Q: The target is a DinB family protein from a Chloroflexota bacterium, and the binder is a 79-residue minibinder.

Target: MSSRTELLQRLDAVEERLATRASLRVTPGVLTGADPSTGEQWDAGQVWAHLAEFIPYWIEQARLVAAAGVDEPVEFGRTRTDPGRVGAIERDRHQPLTVLWSETHADIEWLRRLLESVDEGSFAARGLHPTLGIMSLERIVDEFLVGHLEEHADQLDELAGDSGTGPR

Starting binder: MLRFRVSPEVREAQRRVLERFKRSFSRLSEEEKEERLRRFNRARREEVPEDVSLDDFLREAFPDIFDEEFEREILSLFK

In silico complex, binder last:
């Protein structure tokens, strides 16, 4: 019940954050801090290319899990080395920001419509993550869609020099 | 037929999860081990209490394995 409302409110908030970042310039050559798990560092182009590619992928994963209903948990997901993921980021990292934001913005609207249409009971549908095991659809949307958007909005804040505004 | 490719990063993540399981279980009585297995089986069969989320039900059974920071670290390999 509150899950849908909370996720939609967070989605609206993160969409506004991304729209703001899409209107601002980032100094060329600035990289994110190293990912604590992988050591990976991205420039803004890679972040925006990834934003444009991951939303459709994870929407379809969420749909697969939702369709399983009360059956056995459905396997879902990919790794960061997935050829589609890697290829999209490398292919598109130099695309104009207006193009990448237009795609991301449209995909966020698609996600909003998905969240509005999902039956509330379907949020308990079960996915089977390859390493972390059973997850509810609610958690999948949180971790891989809405929260995932929030994580990359944080990266864009960092690239703009804004990441230090949180509590200290 | 449908085989997931297991990259070195995923294999290492799975190893880290397994090591946490081994450490956790080495400290449990046989009764405690049985209770953890019962809770996992109940979640698999959708026998989770109505007033408890599936994710919290599972996390309560395995709190020393799946803390929030560890899970976030592992999940970063899959996004």
């Amino acid at each position: 019940m509150s899950s849908r409302t909370e996720l939609l409110q967070r989605l609206d908030a993160v969409e506004e954050r991304l729209a703001t970042r899409a209107s601002l310039r980032v100094t060329p050559g600035v990289l994110t801090g190293a990912d604590p798990s992988t050591g990976e560092q991205w420039d803004a182009g890679q972040v925006w290319a990834h934003l444009a590619e991951f939303i459709p992928y994870w929407i379809e994963q969420a749909r697969l899990v939702a369709a399983a209903g009360v059956d056995e948990p459905v396997e879902f997901g990919r790794t960061r080395t997935d050829p589609g993921r890697v290829g999209a980021i490398e292919r598109d990292r130099h695309q104009p920001l207006t193009v990448l934001w237009s795609e991301t913005h449209a995909d966020i609207e698609w996600l909003r419509r998905l969240l509005e249409s999902v039956d509330e009971g379907s949020f308990a549908a079960r996915g089977l993550h390859p390493t972390l095991g059973i997850m509810s659809l609610e958690r999948i949307v949180d971790e891989f869609l809405v929260g995932h958007l929030e994580e990359h909005a944080d990266q864009l804040d960092e690239l703009a020099g804004d990441s230090g505004t949180g509590p200290r | 037929m449908l085989r997931f490719r297991v990259s070195p990063e995923v294999r290492e993540a799975q190893r880290r999860v397994l090591e946490r399981f081994k450490r956790s279980f080495s400290r449990l009585s046989e009764e405690e081990k049985e209770e953890r297995l019962r809770r996992f089986n109940r979640a698999r069969r959708e026998e989770v209490p109505e007033d408890v989320s599936l994710d919290d039900f599972l996390r309560e059974a395995f709190p020393d394995i799946f803390d929030e920071e560890f899970e976030r670290e592992i999940l970063s390999l899959f996004k």

How does the binder sit?

A: Every structure and outcome here is computed, with nothing measured. The binder's fourth helix lays Ile74, Leu75 and Phe78 against the target's 129–132 loop, with Leu75 also reaching target Glu143 and Phe144. The binder's last residue, Lys79, pairs with target Glu151. Its second and third helices meet target Arg126, Ile134 and Arg139, while its first touches target Thr79, Arg80, Pro130 and Thr131.

Q: Tell me whether Leu75→Arg affects binding.

A: Predicted binding weakens greatly. Leu75 packs against target Leu132, Glu143 and Phe144, whereas the arginine variant has no reliable placement. Despite the nearby glutamate, this largely greasy patch probably cannot accommodate a charge.

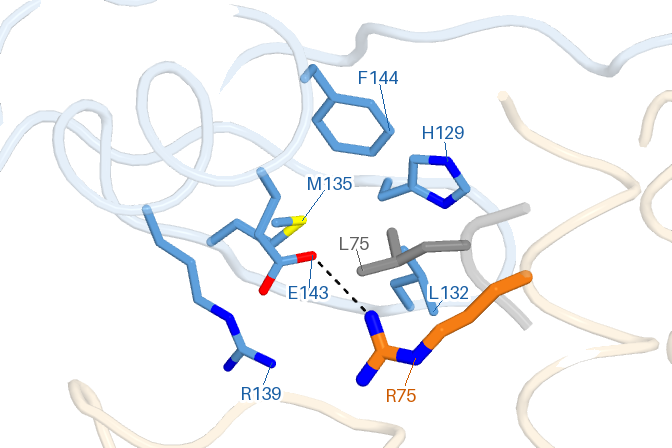
Leu75→Arg near target Leu132, Glu143 and Phe144, with the old side chain gray, the new one orange and target residues blue. Only one of the repeated predictions is pictured each time, with dashes for its possible hydrogen bonds; a bond that most other predictions lack is treated as absent in the text.

Q: Does Phe40→Gln + Asp55→Glu lose or gain affinity?

A: It loses a great deal of predicted affinity, and the pose becomes uncertain. In the starting design, Phe40 rests on target Ile134, and Asp55 hydrogen-bonds to target Ser136. Glutamine is less hydrophobic and glutamate may overreach, but either mutation could be responsible.

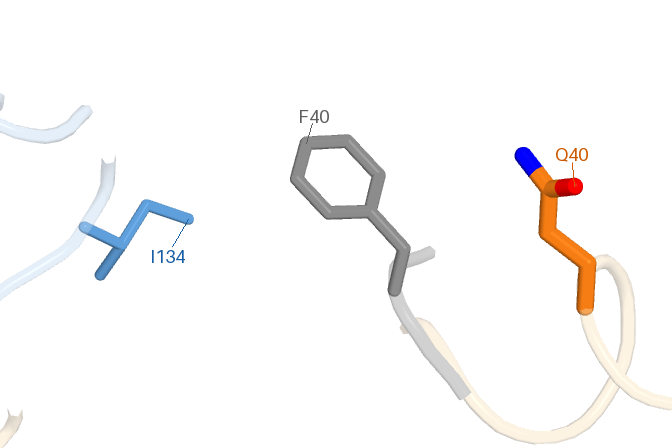
Phe40→Gln beside target Ile134, laid onto the earlier pose.

Q: Could Glu46→Asp + Phe78→Glu cost the binder some grip?

A: Yes, the modelled grip loosens sharply, leaving no dependable pose. Shortening Glu46 may break its salt bridge to target Arg126. Replacing Phe78 puts a charge where a ring lies against target Thr79, His129, Pro130 and Thr131. This step cannot separate the effects.

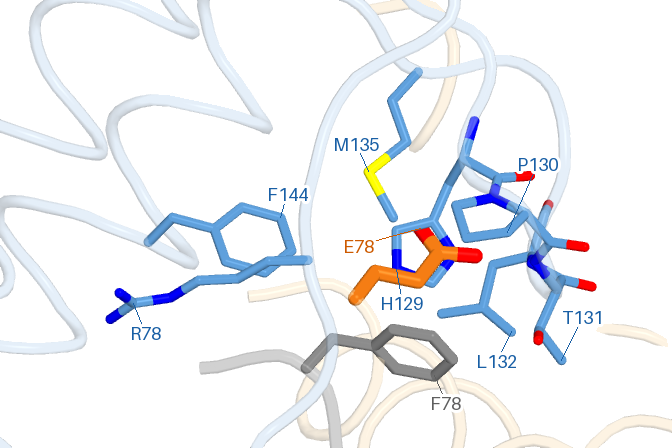
Phe78→Glu near target His129, Pro130 and Thr131, laid onto the earlier pose.

Q: Is Phe78→Leu harmful or helpful?

A: Very harmful, the prediction suggests, with no convincing docking. Leucine keeps the position hydrophobic, so greasiness alone seems insufficient. The target's loop around His129 probably needs the breadth and flatness of the phenyl ring.

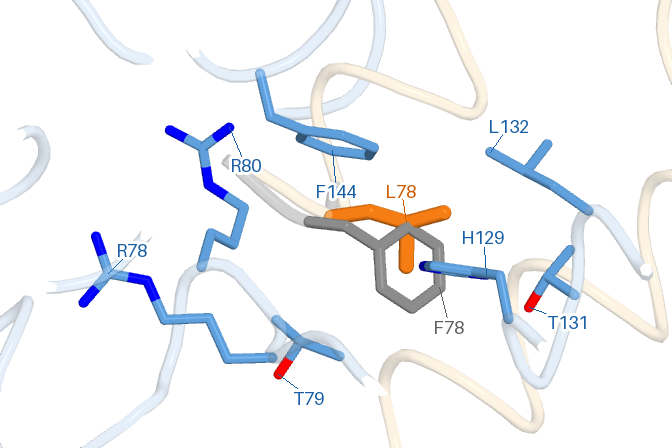
Phe78→Leu among target Thr79, His129, Thr131, Leu132 and Phe144.

Q: Any binding penalty from Ser7→Thr + Lys79→Glu?

A: Yes, a large predicted penalty, and the placement is unresolved. Ser7 only grazes target Thr81. Lys79 pairs with target Glu151, hydrogen-bonds to the backbone of target Glu143, and packs on target Phe144 and His148. Reversing its charge is the likelier cause, though it is not isolated here.

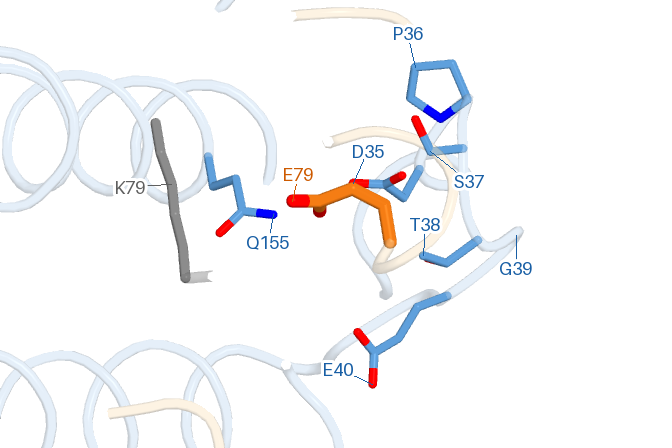
Lys79→Glu laid onto the earlier pose, with target Asp35, Ser37 and Glu40 among the residues drawn.

Q: Summarise the binding consequence of Arg44→Met + Asp55→Gln.

A: Reduced binding is predicted, without a trustworthy pose. Methionine cannot keep Arg44's salt bridge to target Glu72, and glutamine removes Asp55's negative charge beside target Ser136 and Arg139. Either loss might matter.

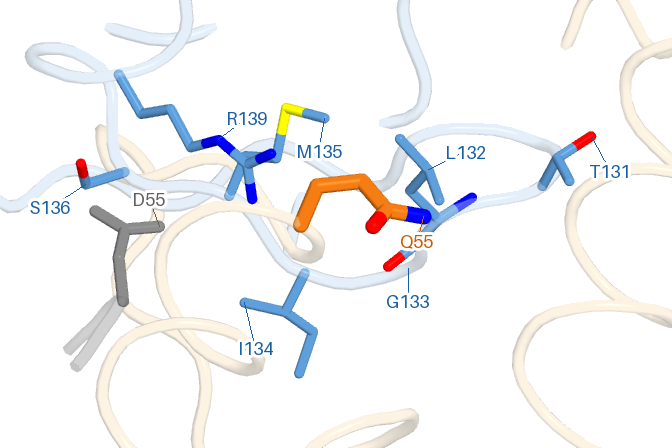
Asp55→Gln near target Ser136 and Arg139, laid onto the earlier pose.

Q: Tell me whether Lys79→Ile affects binding.

A: Computed binding weakens greatly, and the binder finds no definite seat. Isoleucine offers hydrocarbon for packing on target Phe144, but lacks the reach and the amino group to pair with target Glu151. Together with the glutamate variant, this points to a need for a long, positive side chain. The starting sequence remains the working design.

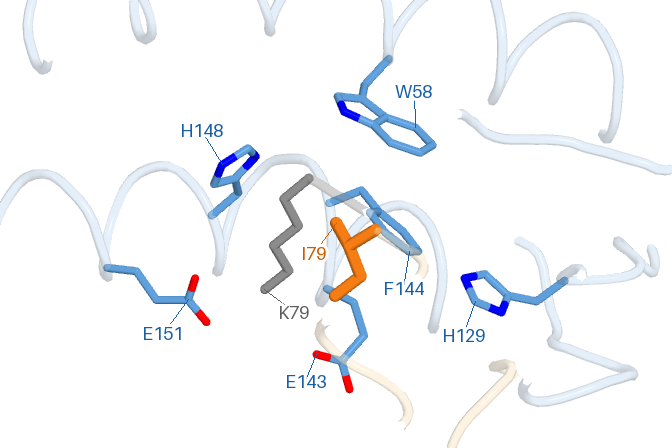
Lys79→Ile near target Phe144, His148 and Glu151, laid onto the earlier pose.

Q: Does Arg5→Lys + Glu71→Arg lose or gain affinity?

A: It gains predicted affinity and becomes the working design. Binder position 5 has no lasting target contact either way. Position 71 switches salt-bridge partners, from target Arg139 to target Glu143, making it the likelier contributor.

The pose also shifts. Binder Val10 and Gln14 lose their contacts, while binder Glu30 packs on target Thr38 and pairs with target Arg80, and binder Leu54 settles against target Leu132.

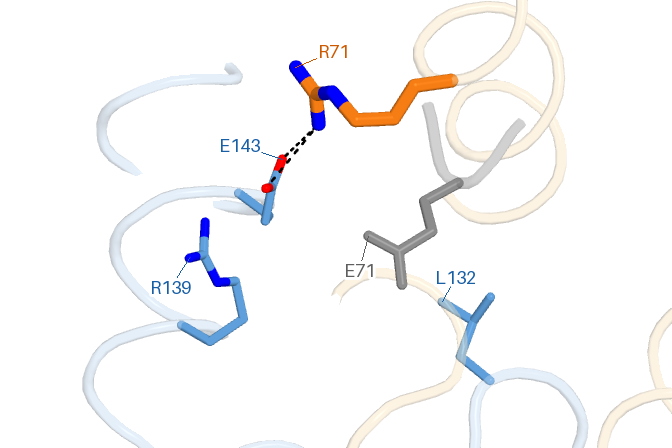
Glu71→Arg with target Leu132, Arg139 and Glu143.

Q: Could Lys33→Ser + Asp56→Phe cost the binder some grip?

A: Yes, the predicted grip loosens markedly. In the working design, Lys33 hydrogen-bonds to the backbone of target Ser37, and Asp56 pairs with target Arg139. Neither replacement holds a contact, plausibly because serine is too short and phenylalanine is uncharged. The binder shifts, losing Glu30's contacts and Phe78's packing on target Leu132.

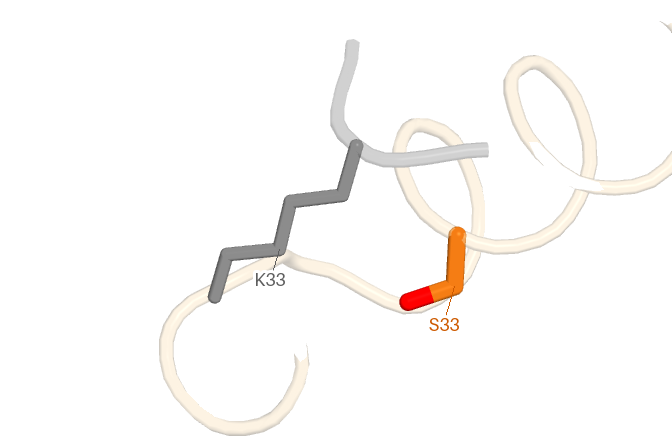
Lys33→Ser with the old binder laid onto the new pose and no target residue close enough to draw.

Q: Is Leu2→Phe + Leu75→Met harmful or helpful?

A: Helpful, by the prediction, so both mutations enter the working design. Binder position 2 makes no consistent target contact before or after. Met75 packs on target Leu132 and Glu143, as leucine does, and binder Lys79 gains packing and a salt bridge with Glu143. Flexible methionine may let the helix end settle better, though this step cannot assign credit.

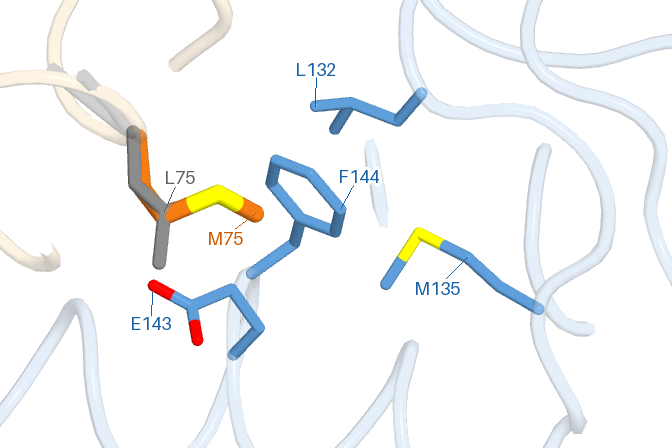
Leu75→Met with target Leu132, Met135, Glu143 and Phe144.

Q: Any binding penalty from Arg71→Lys + Ser76→Glu?

A: Yes, a heavy one in the model, with no credible pose. Arg71 pairs with target Glu143, and the backbone of Ser76 hydrogen-bonds to target Arg80. Lysine keeps the charge but offers a different bonding geometry, while glutamate adds bulk and charge. Either could upset the fit.

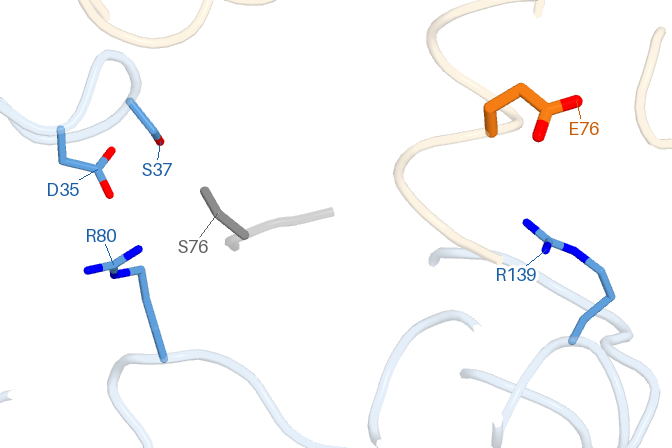
Ser76→Glu near target Asp35, Ser37 and Arg80, laid onto the earlier pose.

Q: Summarise the binding consequence of Asp56→Glu + Met75→Leu.

A: Predicted binding is essentially unaltered, so the working design stays. Binder position 56 only brushes target Arg139 with either acid, and Leu75 keeps methionine's packing partners. Binder Ser76 gains a hydrogen bond to target Arg80, and binder Arg59 moves away from the like-charged target Arg139. However, binder Phe25 and Lys33 lose contacts with target Ser37, so gains and losses may cancel.

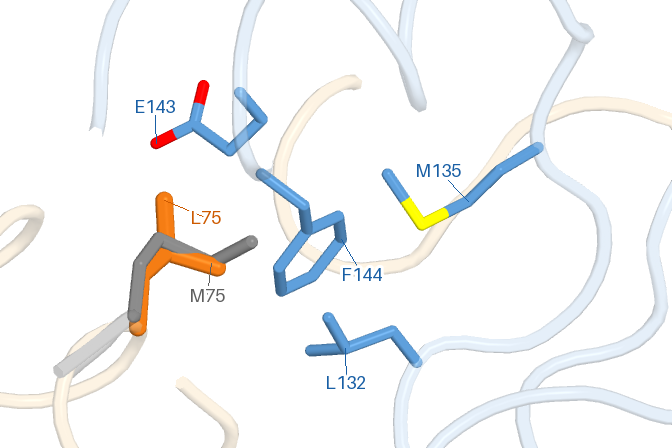
Met75→Leu with target Leu132, Met135, Glu143 and Phe144.

Q: Tell me whether Lys33→Thr + Arg59→Glu affects binding.

A: Modelled binding weakens greatly, and the pose is no longer secure. Lys33 packs on and hydrogen-bonds to target Ser37, which threonine is probably too short to reach. Arg59 lies near target Arg139, so glutamate might seem attractive, but any benefit fails to show in this pairing.

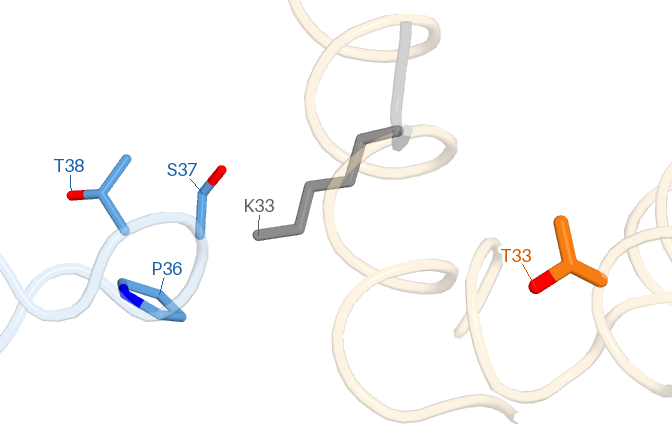
Lys33→Thr near target Pro36, Ser37 and Thr38, laid onto the earlier pose.

Q: Does Leu77→Asn lose or gain affinity?

A: It loses predicted affinity. Asn77 keeps the backbone hydrogen bond to target Arg80 and adds a bond to target Ser37, but binder Leu54 loses its backbone bond to target Leu132. A new polar contact need not repay a loss elsewhere, and leucine may also support the helix better.

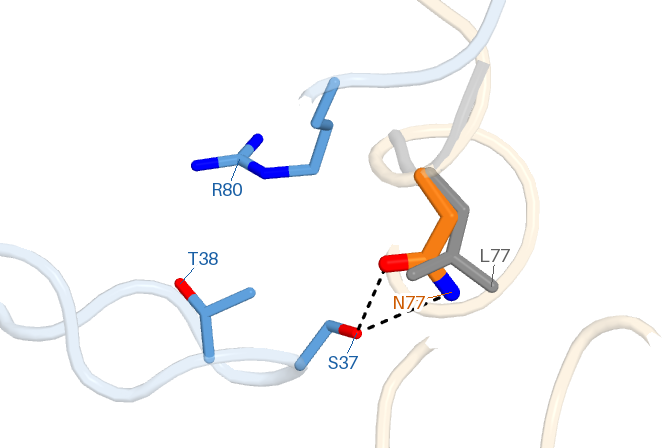
Leu77→Asn with target Ser37, Thr38 and Arg80.

Q: Could Val52→Ala + Phe78→His cost the binder some grip?

A: Yes, the computed grip loosens drastically, and no clear placement emerges. Val52 only skims target Ile134, whereas Phe78 now nestles among target Thr79, His129, Thr131, Leu132 and Phe144. Histidine's smaller, more polar ring is the stronger suspect, given the leucine result, although the alanine may contribute.

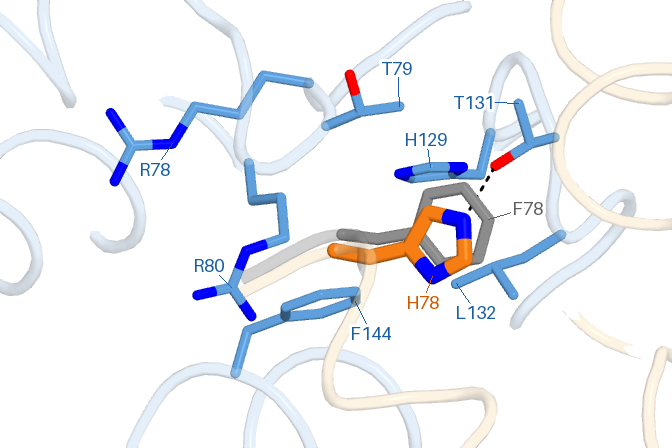
Phe78→His among target Thr79, His129, Thr131, Leu132 and Phe144.

Q: Is Asp56→Glu on its own harmful or helpful?

A: Helpful in the prediction, and it joins the working design. Glu56 still only grazes target Arg139, so direct contact does not explain the gain. Elsewhere, binder Ser76 gains a hydrogen bond to target Arg80, binder Arg71 moves clear of target Arg139, and binder Phe25 leaves target Ser37. Since the same mutation brings no gain alongside Leu75, methionine appears preferable there in this background.

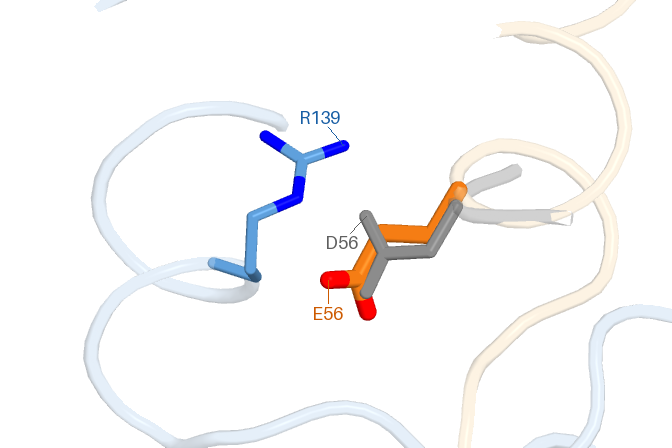
Asp56→Glu beside target Arg139.

Q: Any binding penalty from Glu56→Asp + Arg59→Phe?

A: Yes, a steep predicted penalty, with the pose in doubt. Both binder positions lie near target Arg139. Restoring Asp56 merely returns to the previous working design, which docks well, so Phe59 is implicated. Arg59's only evident contact is a repulsion, which leaves this unexplained; it may support the binder's own fold.

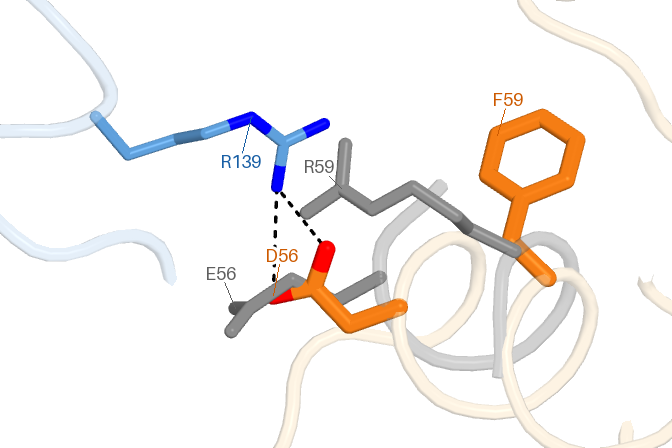
Glu56→Asp + Arg59→Phe beside target Arg139.

Q: Which design comes out best?

A: The one carrying Leu2→Phe + Arg5→Lys + Asp56→Glu + Glu71→Arg + Leu75→Met. It is predicted to bind far better than the start, with a confidently modelled interface.

Final binder: MFRFKVSPEVREAQRRVLERFKRSFSRLSEEEKEERLRRFNRARREEVPEDVSLDEFLREAFPDIFDEEFRREIMSLFK

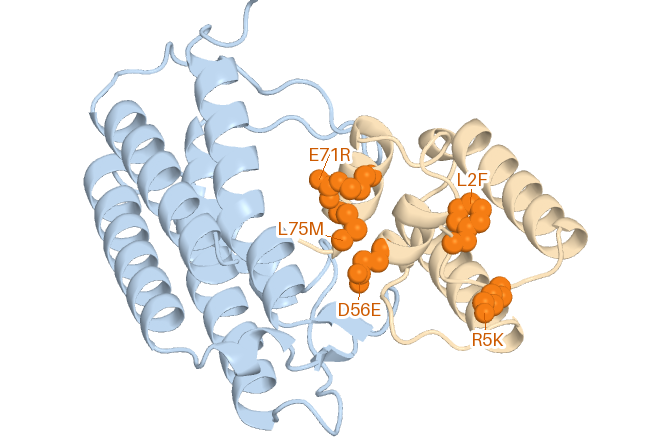
The whole final complex, with the target pale blue, the binder pale orange and side chains that differ from the start as orange spheres.

Q: What does this target want from a binder?

A: The predictions favor an interface built around the binder's C-terminal end. They prefer phenylalanine at 78 against the target's 129–132 loop and Phe144, a flexible hydrophobic methionine at 75 on target Leu132, and lysine at 79 reaching target Glu143 and Glu151. Binder Arg71 also pairs with Glu143, though its benefit is never isolated.

Around that core, the favored binder has Glu30 pairing with target Arg80, Lys33 reaching target Ser37, Leu54 on target Leu132 and Asp55 pairing with target Arg139. Glutamate is preferred to aspartate at binder position 56, for reasons that remain unclear.

The predictions argue against a positive charge at binder position 75, smaller or polar side chains at 78, losing the charge at 79, asparagine at 77 and phenylalanine at 59. Shortening Lys33 or replacing Asp55 also looks risky, although that evidence comes only from paired mutations.